A phenylalanine flanked by two glycines stood out in one loop of the target, a DUF2653 family protein from the Bacillus subtilis group. The starting antibody Fv touched this loop and ran its CDR-H3 along the strand that follows it. All structures and outcomes described here were computed, with each predicted complex judged at its interface, and none was measured.

Target sequence: MRLLLNEQEVINGICVGTAKRYIEEPENVDVDSVTYSRSEGFTAKASCNGTFGLMELVTQREIEEGIKQFLHDYHCFRPDLIELELKFHKKDGVFAEVSVNE

Starting Fv: VH: EVQLVESGGALVQPGRSLRLSCAASGFDLDDYNMHWVRQAPGKGLEWVSGISEIRGKKGYADSVKGRFTISRDNAKNSLYLQVNSLRAEDTALYYCVKFYFMLSPEYGSAIYSVYWGQGTLVTVSS VL: DIVMTQFPLSLPVTPGEPASISCRSSQSLQVNDLYSLLDWYLQKPGQSPQLLIYLASNRASGVPDRFSGSGSGTDFTLKISRVEAEDVGVYYCMQIRYGWTFGQGTRLEIK

Predicted complex (target, then binder):
Amino acid sequence: MRLLLNEQEVINGICVGTAKRYIEEPENVDVDSVTYSRSEGFTAKASCNGTFGLMELVTQREIEEGIKQFLHDYHCFRPDLIELELKFHKKDGVFAEVSVNE
Amino acid sequence: EVQLVESGGALVQPGRSLRLSCAASGFDLDDYNMHWVRQAPGKGLEWVSGISEIRGKKGYADSVKGRFTISRDNAKNSLYLQVNSLRAEDTALYYCVKFYFMLSPEYGSAIYSVYWGQGTLVTVSS
Amino acid sequence: DIVMTQFPLSLPVTPGEPASISCRSSQSLQVNDLYSLLDWYLQKPGQSPQLLIYLASNRASGVPDRFSGSGSGTDFTLKISRVEAEDVGVYYCMQIRYGWTFGQGTRLEIK
Repeated sequence: MRLLLNEQEVINGICVGTAKRYIEEPENVDVDSVTYSRSEGFTAKASCNGTFGLMELVTQREIEEGIKQFLHDYHCFRPDLIELELKFHKKDGVFAEVSVNE
Repeated sequence: EVQLVESGGALVQPGRSLRLSCAASGFDLDDYNMHWVRQAPGKGLEWVSGISEIRGKKGYADSVKGRFTISRDNAKNSLYLQVNSLRAEDTALYYCVKFYFMLSPEYGSAIYSVYWGQGTLVTVSS
Repeated sequence: DIVMTQFPLSLPVTPGEPASISCRSSQSLQVNDLYSLLDWYLQKPGQSPQLLIYLASNRASGVPDRFSGSGSGTDFTLKISRVEAEDVGVYYCMQIRYGWTFGQGTRLEIK
């Protein structure tokens, strides 16, 4: 099965992942940006508003883990069956191609 | 050179209002989490309010909720604290604090930076 | 709300001797295995507070290595291995996990 996750859904995944790492509610996580570089891949900057001033530099691995956690928690997918690829499109921003292997 | 210059502190009667200002130079204020911390004469430090870098979310200590409002003006590179319905217990030196705190647990790294202004004195007396 | 309790509140020390200040939080300040969100500040007479230790154990830039922080979760300690005259002031622990809350302060004085 294949899914496309738009930028907001990628951001939701980042929020879920950051919230889990810092014992926070996803609603209290804000994502500033998702950026790409050749050396780092995709990264994001997130803030934990329950802890004023705490920000996280989110690595590509952590973005991907957050997306898998989001799909598990909200859509009941098994994380071990998920393969995903982050991509960027000039018009659409960041998105994820997701394959669920059964 | 980083500077924070607080102003607007005064001697006022209870129930009055003031607007405290913090002018920032040497950095863009909207790139940081900004805070107000106060210290009553001869007493300890008390957090008053904060405004986050991302999305400008605001927080307040319970002792000031509903009476104080934090804001910032990026065009003037300034932080504000509107202090209403002042009470004797609001008498304090009010510090503006610049704060930056970013973790990357996977890389085992942290960026941690804090800068305090010199404060502006609010005295609430009959 | 989180209560931060420091002890002692007053600490007279002879120069050259060690000093130890304790801080206790009513709730855990741990966010993961690596980080307790607890800082230590020194306020010297007539000055703004200055950061000494961040995240329980990391010395801020320019802070001498005679200062060290330890602890995790709810119980934290600041140690000064050999007190110098310039160390006089009030020491605050501060939690940053749930807003900001300062301890009451520990006044370090030379006797």

Numbering is sequential along each chain. Antibody residues are marked VH or VL, and unmarked residues belong to the target.

In the starting model, CDR-H3 formed backbone hydrogen bonds with M55 and L57, and VH E106 made a salt bridge with R61. CDR-H2 paired charges with D30 and K45, while VH H35 lay against the loop phenylalanine, F52. Each mutant was built from the incumbent, the best design up to that point, and compared with it.

The first mutant, VH F99R in CDR-H3, ranked level with the incumbent. The phenylalanine had rested on G53, whereas the arginine hydrogen-bonded to the backbone of F52. Hydrogen bonds from VH N33 and VL R97 to the same loop disappeared, so gains and losses may have cancelled. The starting design stayed.

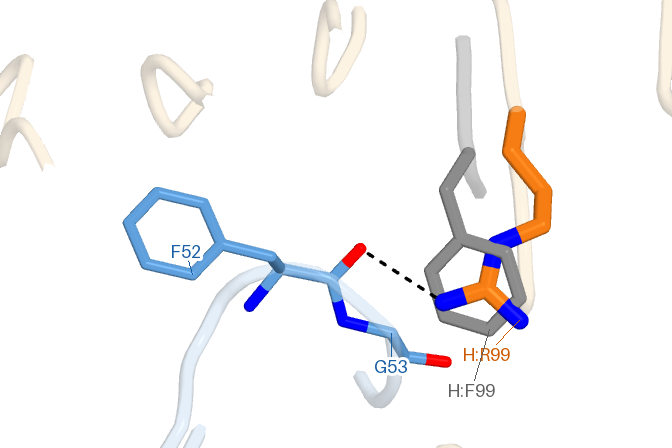
VH F99R beside F52 and G53, with the old side chain in gray, the new one in orange and target residues in blue. These views use one predicted model apiece and draw its polar contacts as dashes; a bond that most other predictions lack is treated as absent in the text.

VH M102W, also in CDR-H3, was expected to be a weaker binder. The methionine had lain across K45, M55, E56 and L57, but the tryptophan mutant could not be placed on the target with confidence. A rigid double ring may be too bulky here, although no reliable contacts were available to confirm that.

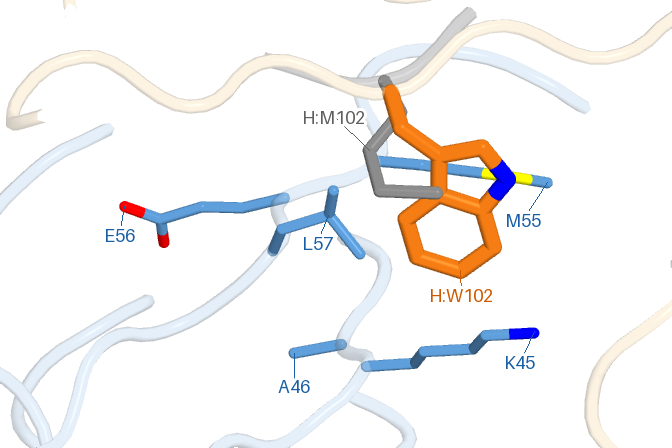
VH M102W with target residues K45, A46, M55, E56 and L57.

With VL Q30S in CDR-L1, the ranking was essentially unchanged. Neither glutamine nor serine made a lasting contact with the target. Some contacts shifted elsewhere to no net effect, and the substitution was not kept.

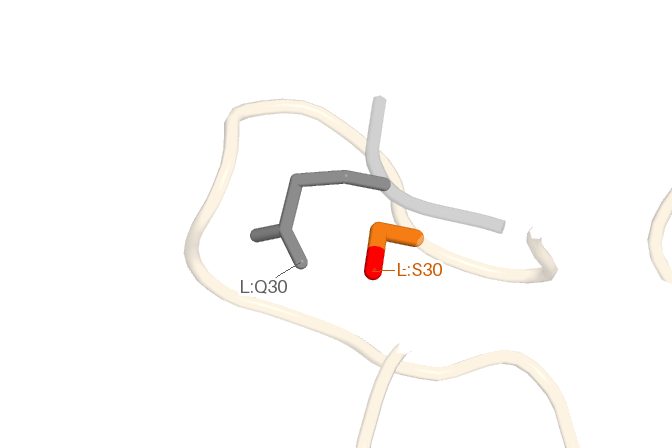
VL Q30S, with no target residue near enough to be drawn.

The double mutant VH N33I and VH E53D, spanning CDR-H1 and CDR-H2, ranked lower. Isoleucine packed against F52 and G53 but could not make the asparagine's hydrogen bond to the G53 backbone. Aspartate, one carbon shorter than glutamate, lost the salt bridge to K45 and only grazed M55. Either loss could have mattered.

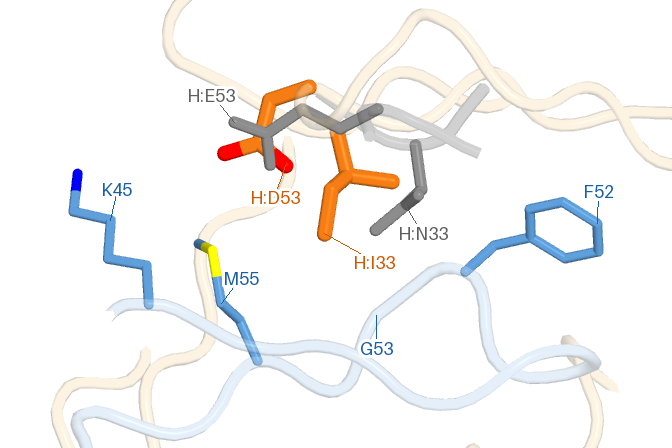
VH N33I and VH E53D among K45, F52, G53 and M55.

VH K57T in CDR-H2 gave a weaker predicted binder. The lysine had formed a salt bridge with D30 and leaned on N49, while threonine merely brushed D30, G50 and F52. A short, neutral side chain probably could not replace a long, positive one beside this acidic residue.

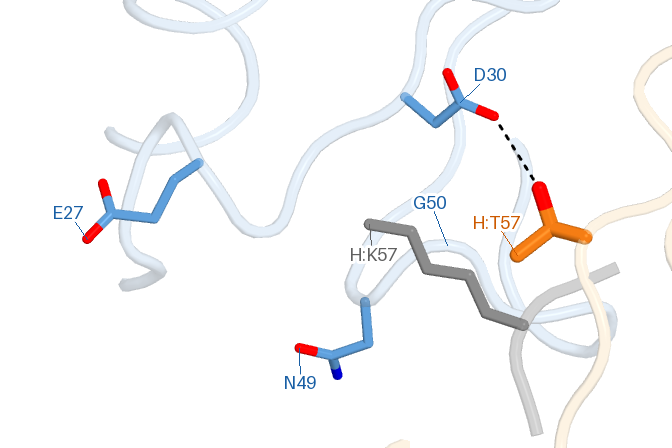
VH K57T with E27, D30, N49 and G50.

In the same loop, VH I54Y ranked below the incumbent. Isoleucine had packed against D32 and S47, but tyrosine made only glancing contact with D32. The neighbouring VH R55 also lost its salt bridge to D30, suggesting that the large ring disturbed the seating of CDR-H2.

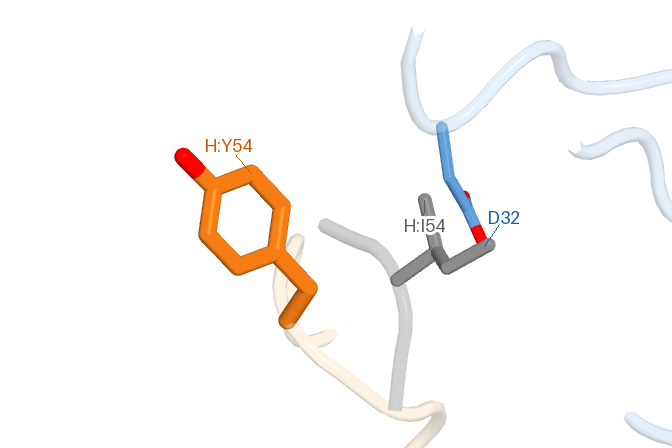
VH I54Y near D32, with the old binder laid onto the new pose.

VH P105F in CDR-H3 was expected to be a stronger binder. Proline had scarcely reached Y22 and E56, whereas phenylalanine packed against both and against R21. The backbone of VH E106 also gained a hydrogen bond to E62. The larger hydrophobic side chain likely covered surface that proline had left unused, and removing proline's constraint may have helped the loop settle. This mutant became the incumbent.

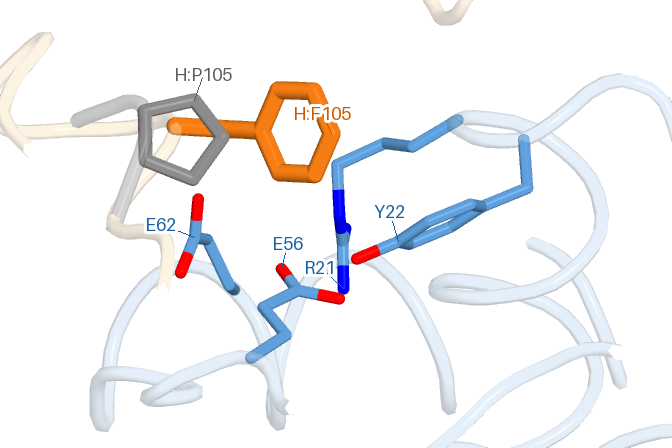
VH P105F with R21, Y22, E56 and E62.

Combining VH M102L with VL N32R in CDR-L1 gave a mutant that ranked higher. Leucine kept the methionine's contacts with K45, M55, E56 and L57. The arginine sat at the fringe of R21, without the backbone hydrogen bond that the asparagine had made there. Leucine is less flexible than methionine and may fill the same space at a lower cost, but the contacts showed no clear gain and neither substitution could be credited alone. Both were carried forward.

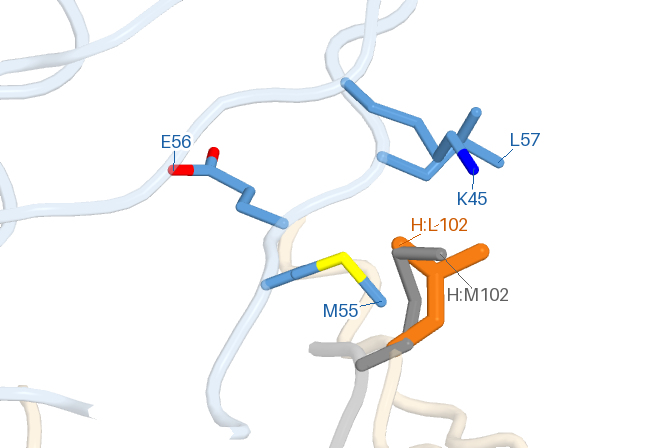
VH M102L against K45, M55, E56 and L57.

VH F101I together with VH L102R was predicted to bind more weakly. Isoleucine preserved the packing on L54 and the backbone bond to M55. Arginine still lay on M55, E56 and L57 but no longer touched K45. A positive charge close to that lysine, on a partly hydrophobic surface, was a plausible liability, though the pair did not reveal which substitution was responsible.

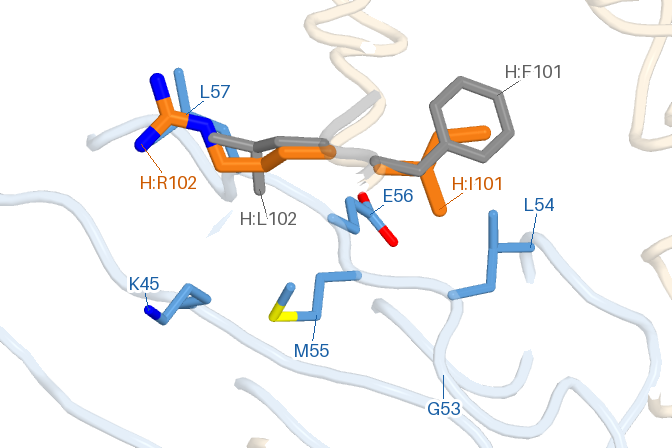
VH L102R and VH F101I with K45, G53, L54, M55, E56 and L57.

VH F101V on its own ranked higher and became the incumbent. Like phenylalanine, valine packed on L54 and kept the backbone bond to M55, so the contacts did not explain the gain. One possibility is that a small, beta-branched residue, which favors an extended backbone, suited a segment paired with a target strand.

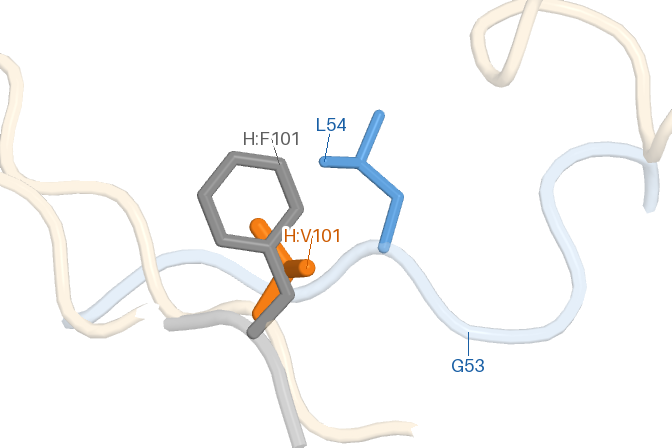
VH F101V beside G53 and L54.

At the same position, VH V101N was expected to be a weaker binder. Asparagine still touched L54 and hydrogen-bonded to the M55 backbone, but the pairing was no longer from backbone to backbone. VH H35 also lost a hydrogen bond to F52. A polar amide was probably a poorer partner for L54 than valine's methyl groups.

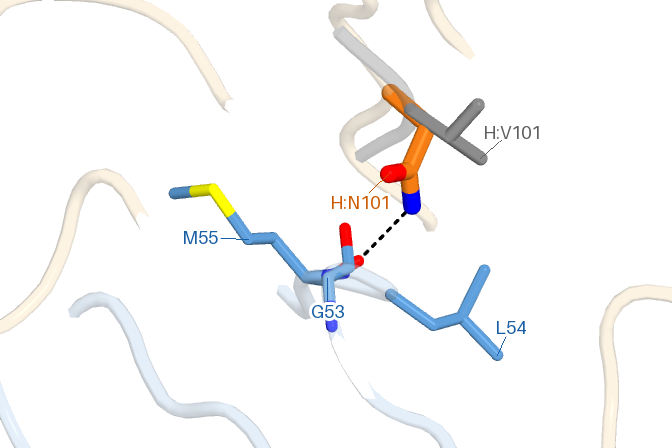
VH V101N with G53, L54 and M55.

The mutant carrying VH N33D and VH F105R ranked far lower. Aspartate stayed against G53 and added a hydrogen bond to its backbone. Arginine lost the phenylalanine's packing on R21, Y22 and E56, and only skimmed R21, E56 and E62. Giving up that packing while bringing a positive charge near R21 was a likely cause, but the aspartate's new charge may also have contributed.

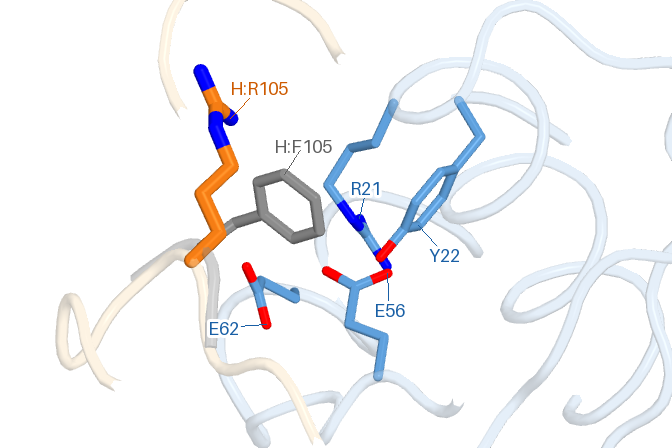
VH F105R with R21, Y22, E56 and E62.

VH I54Y, now made in the current incumbent, ranked lower. By this stage the isoleucine nestled among D30, V31, D32, K45, A46 and M55. Tyrosine shifted toward D32 and S33, and the residue's backbone hydrogen-bonded to D32, but its other packing was gone. The loss in both backgrounds suggested that this spot suited a compact aliphatic side chain better than a tyrosine ring.

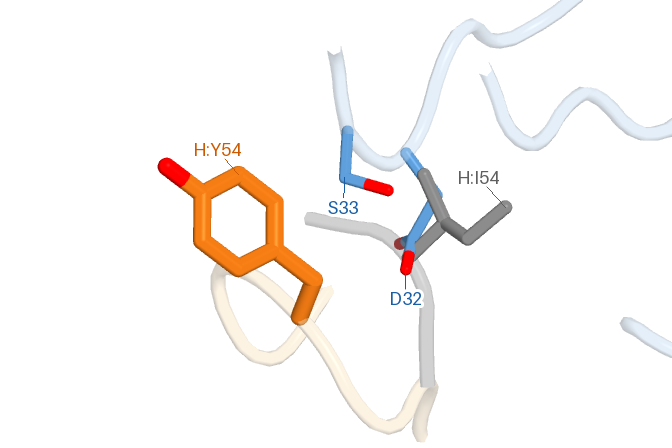
VH I54Y near D32 and S33, with the old binder laid onto the new pose.

VH H35N in CDR-H1 made no clear difference to the ranking. Histidine had packed on F52 and hydrogen-bonded to its backbone, while asparagine hardly reached it. VH W47 and VH S52 came into contact with F52 instead, perhaps making up the loss. The incumbent kept its histidine.

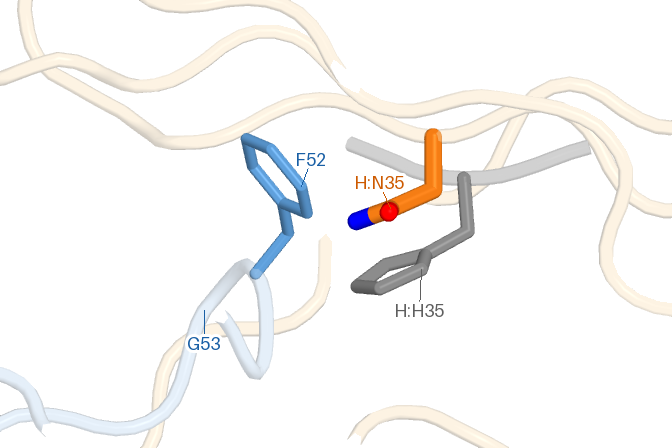
VH H35N beside F52 and G53.

VH F105L was expected to bind about as well as the incumbent. Leucine held on to R21 and Y22, though it lost E56, and the backbone bond from VH E106 to E62 lapsed. Hydrophobic bulk against R21 and Y22 therefore seemed to matter more than aromatic character. Phenylalanine remained in place.

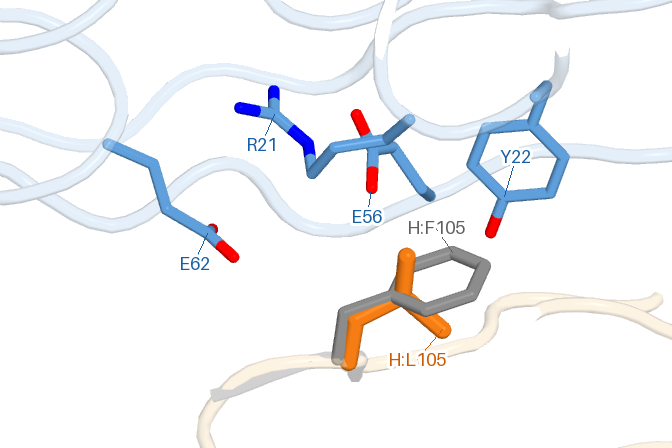
VH F105L with R21, Y22, E56 and E62.

VH V101F paired with VL W100Y in CDR-L3 was predicted to be a weaker binder. Phenylalanine made the same contacts as valine with L54 and M55, while VH F99 lost its contact with G53. Tyrosine packed on F52 and hydrogen-bonded to its backbone, where tryptophan had been only marginally in touch. Phenylalanine at VH 101 had already ranked below valine, so the reversal could account for the drop. Whatever the tyrosine contributed was not enough to offset it.

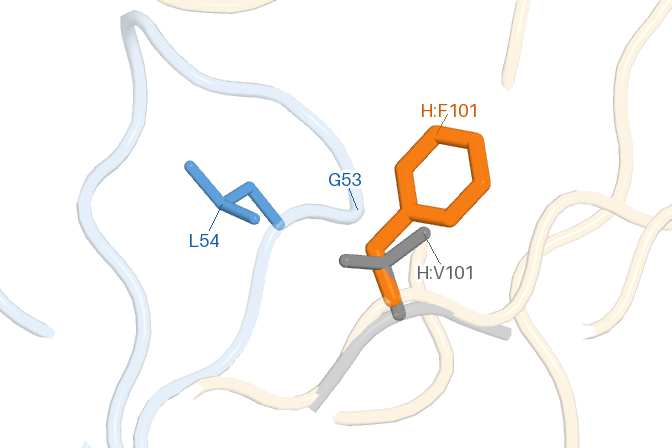
VH V101F beside G53 and L54.

VH L103V in CDR-H3 ranked lower. Valine retained the backbone bonds to M55 and L57 and the packing on L54, and even added a contact with E56. The contacts thus offered no clear explanation, although the shorter side chain may have filled the space beside L54 less completely.

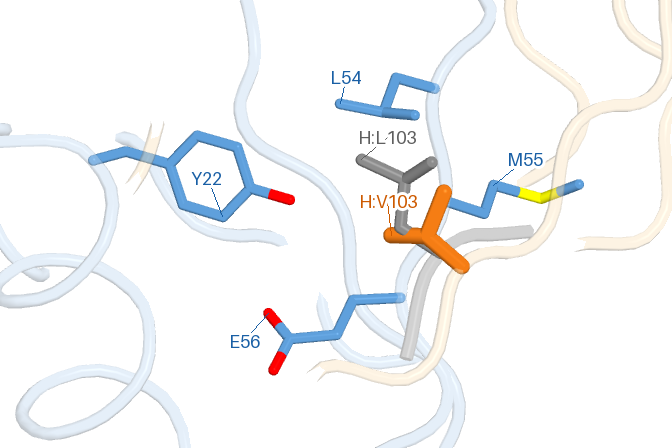
VH L103V with Y22, L54, M55 and E56.

VH G59D in CDR-H2 gave a weaker expected binder. Glycine had lain at the edge of F52, and aspartate pressed against it, while VH K57 lost its hydrogen bond to N49. A carboxylate is costly to shield from water with a hydrophobic ring, and it may also have diverted the nearby lysine.

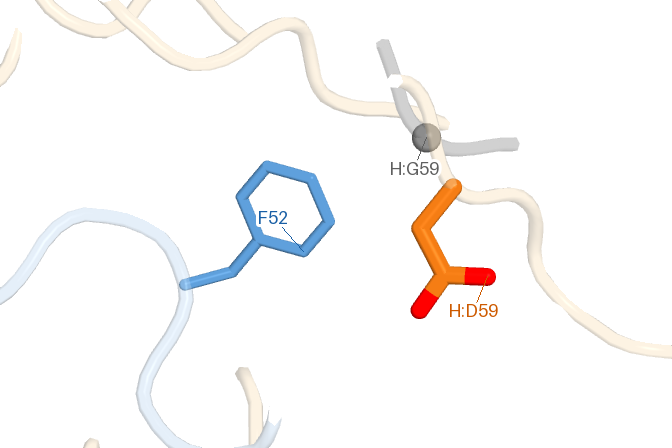
VH G59D next to F52.

The best design overall carried VH F101V, VH M102L, VH P105F and VL N32R. It ranked far higher than the starting Fv, and its interface was predicted with confidence.

Final Fv: VH: EVQLVESGGALVQPGRSLRLSCAASGFDLDDYNMHWVRQAPGKGLEWVSGISEIRGKKGYADSVKGRFTISRDNAKNSLYLQVNSLRAEDTALYYCVKFYVLLSFEYGSAIYSVYWGQGTLVTVSS VL: DIVMTQFPLSLPVTPGEPASISCRSSQSLQVRDLYSLLDWYLQKPGQSPQLLIYLASNRASGVPDRFSGSGSGTDFTLKISRVEAEDVGVYYCMQIRYGWTFGQGTRLEIK

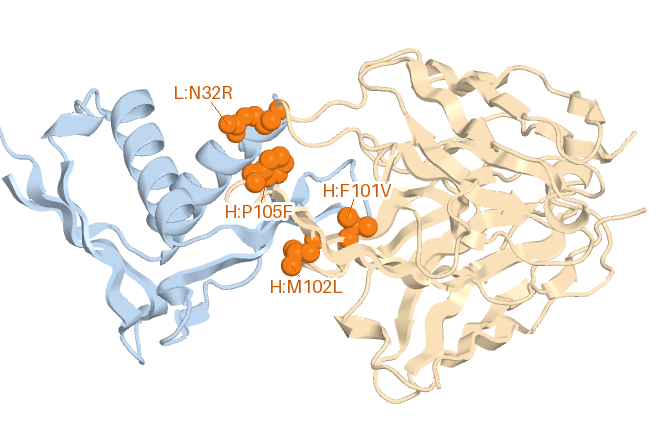
The whole final complex, with the target in pale blue, the Fv in pale orange and the side chains that differ from the start as orange spheres.

On this target, the predictions favored a CDR-H3 that paired its backbone with M55 and L57 and presented hydrophobic side chains of the right size. Valine was preferred to phenylalanine or asparagine at VH 101, against L54, and leucine to valine at VH 103. Methionine or leucine fitted across K45 and M55 to L57 at VH 102. Phenylalanine or leucine served at VH 105, covering R21 and Y22.

Around that core, the favored arrangement had isoleucine at VH 54 and long, charged side chains beside it: VH R55 and VH K57 toward D30, and VH E53 toward K45. VH E106 kept its salt bridge with R61, though it was never varied. Near F52, the alternatives tried at VH 35 and VH 99 were tolerated but brought no gain.

The predictions argued against tryptophan at VH 102, tyrosine at VH 54, threonine at VH 57 and aspartate at VH 59. They also cautioned against arginine at VH 102 or VH 105 and against shortening VH E53, although those substitutions appeared only in double mutants.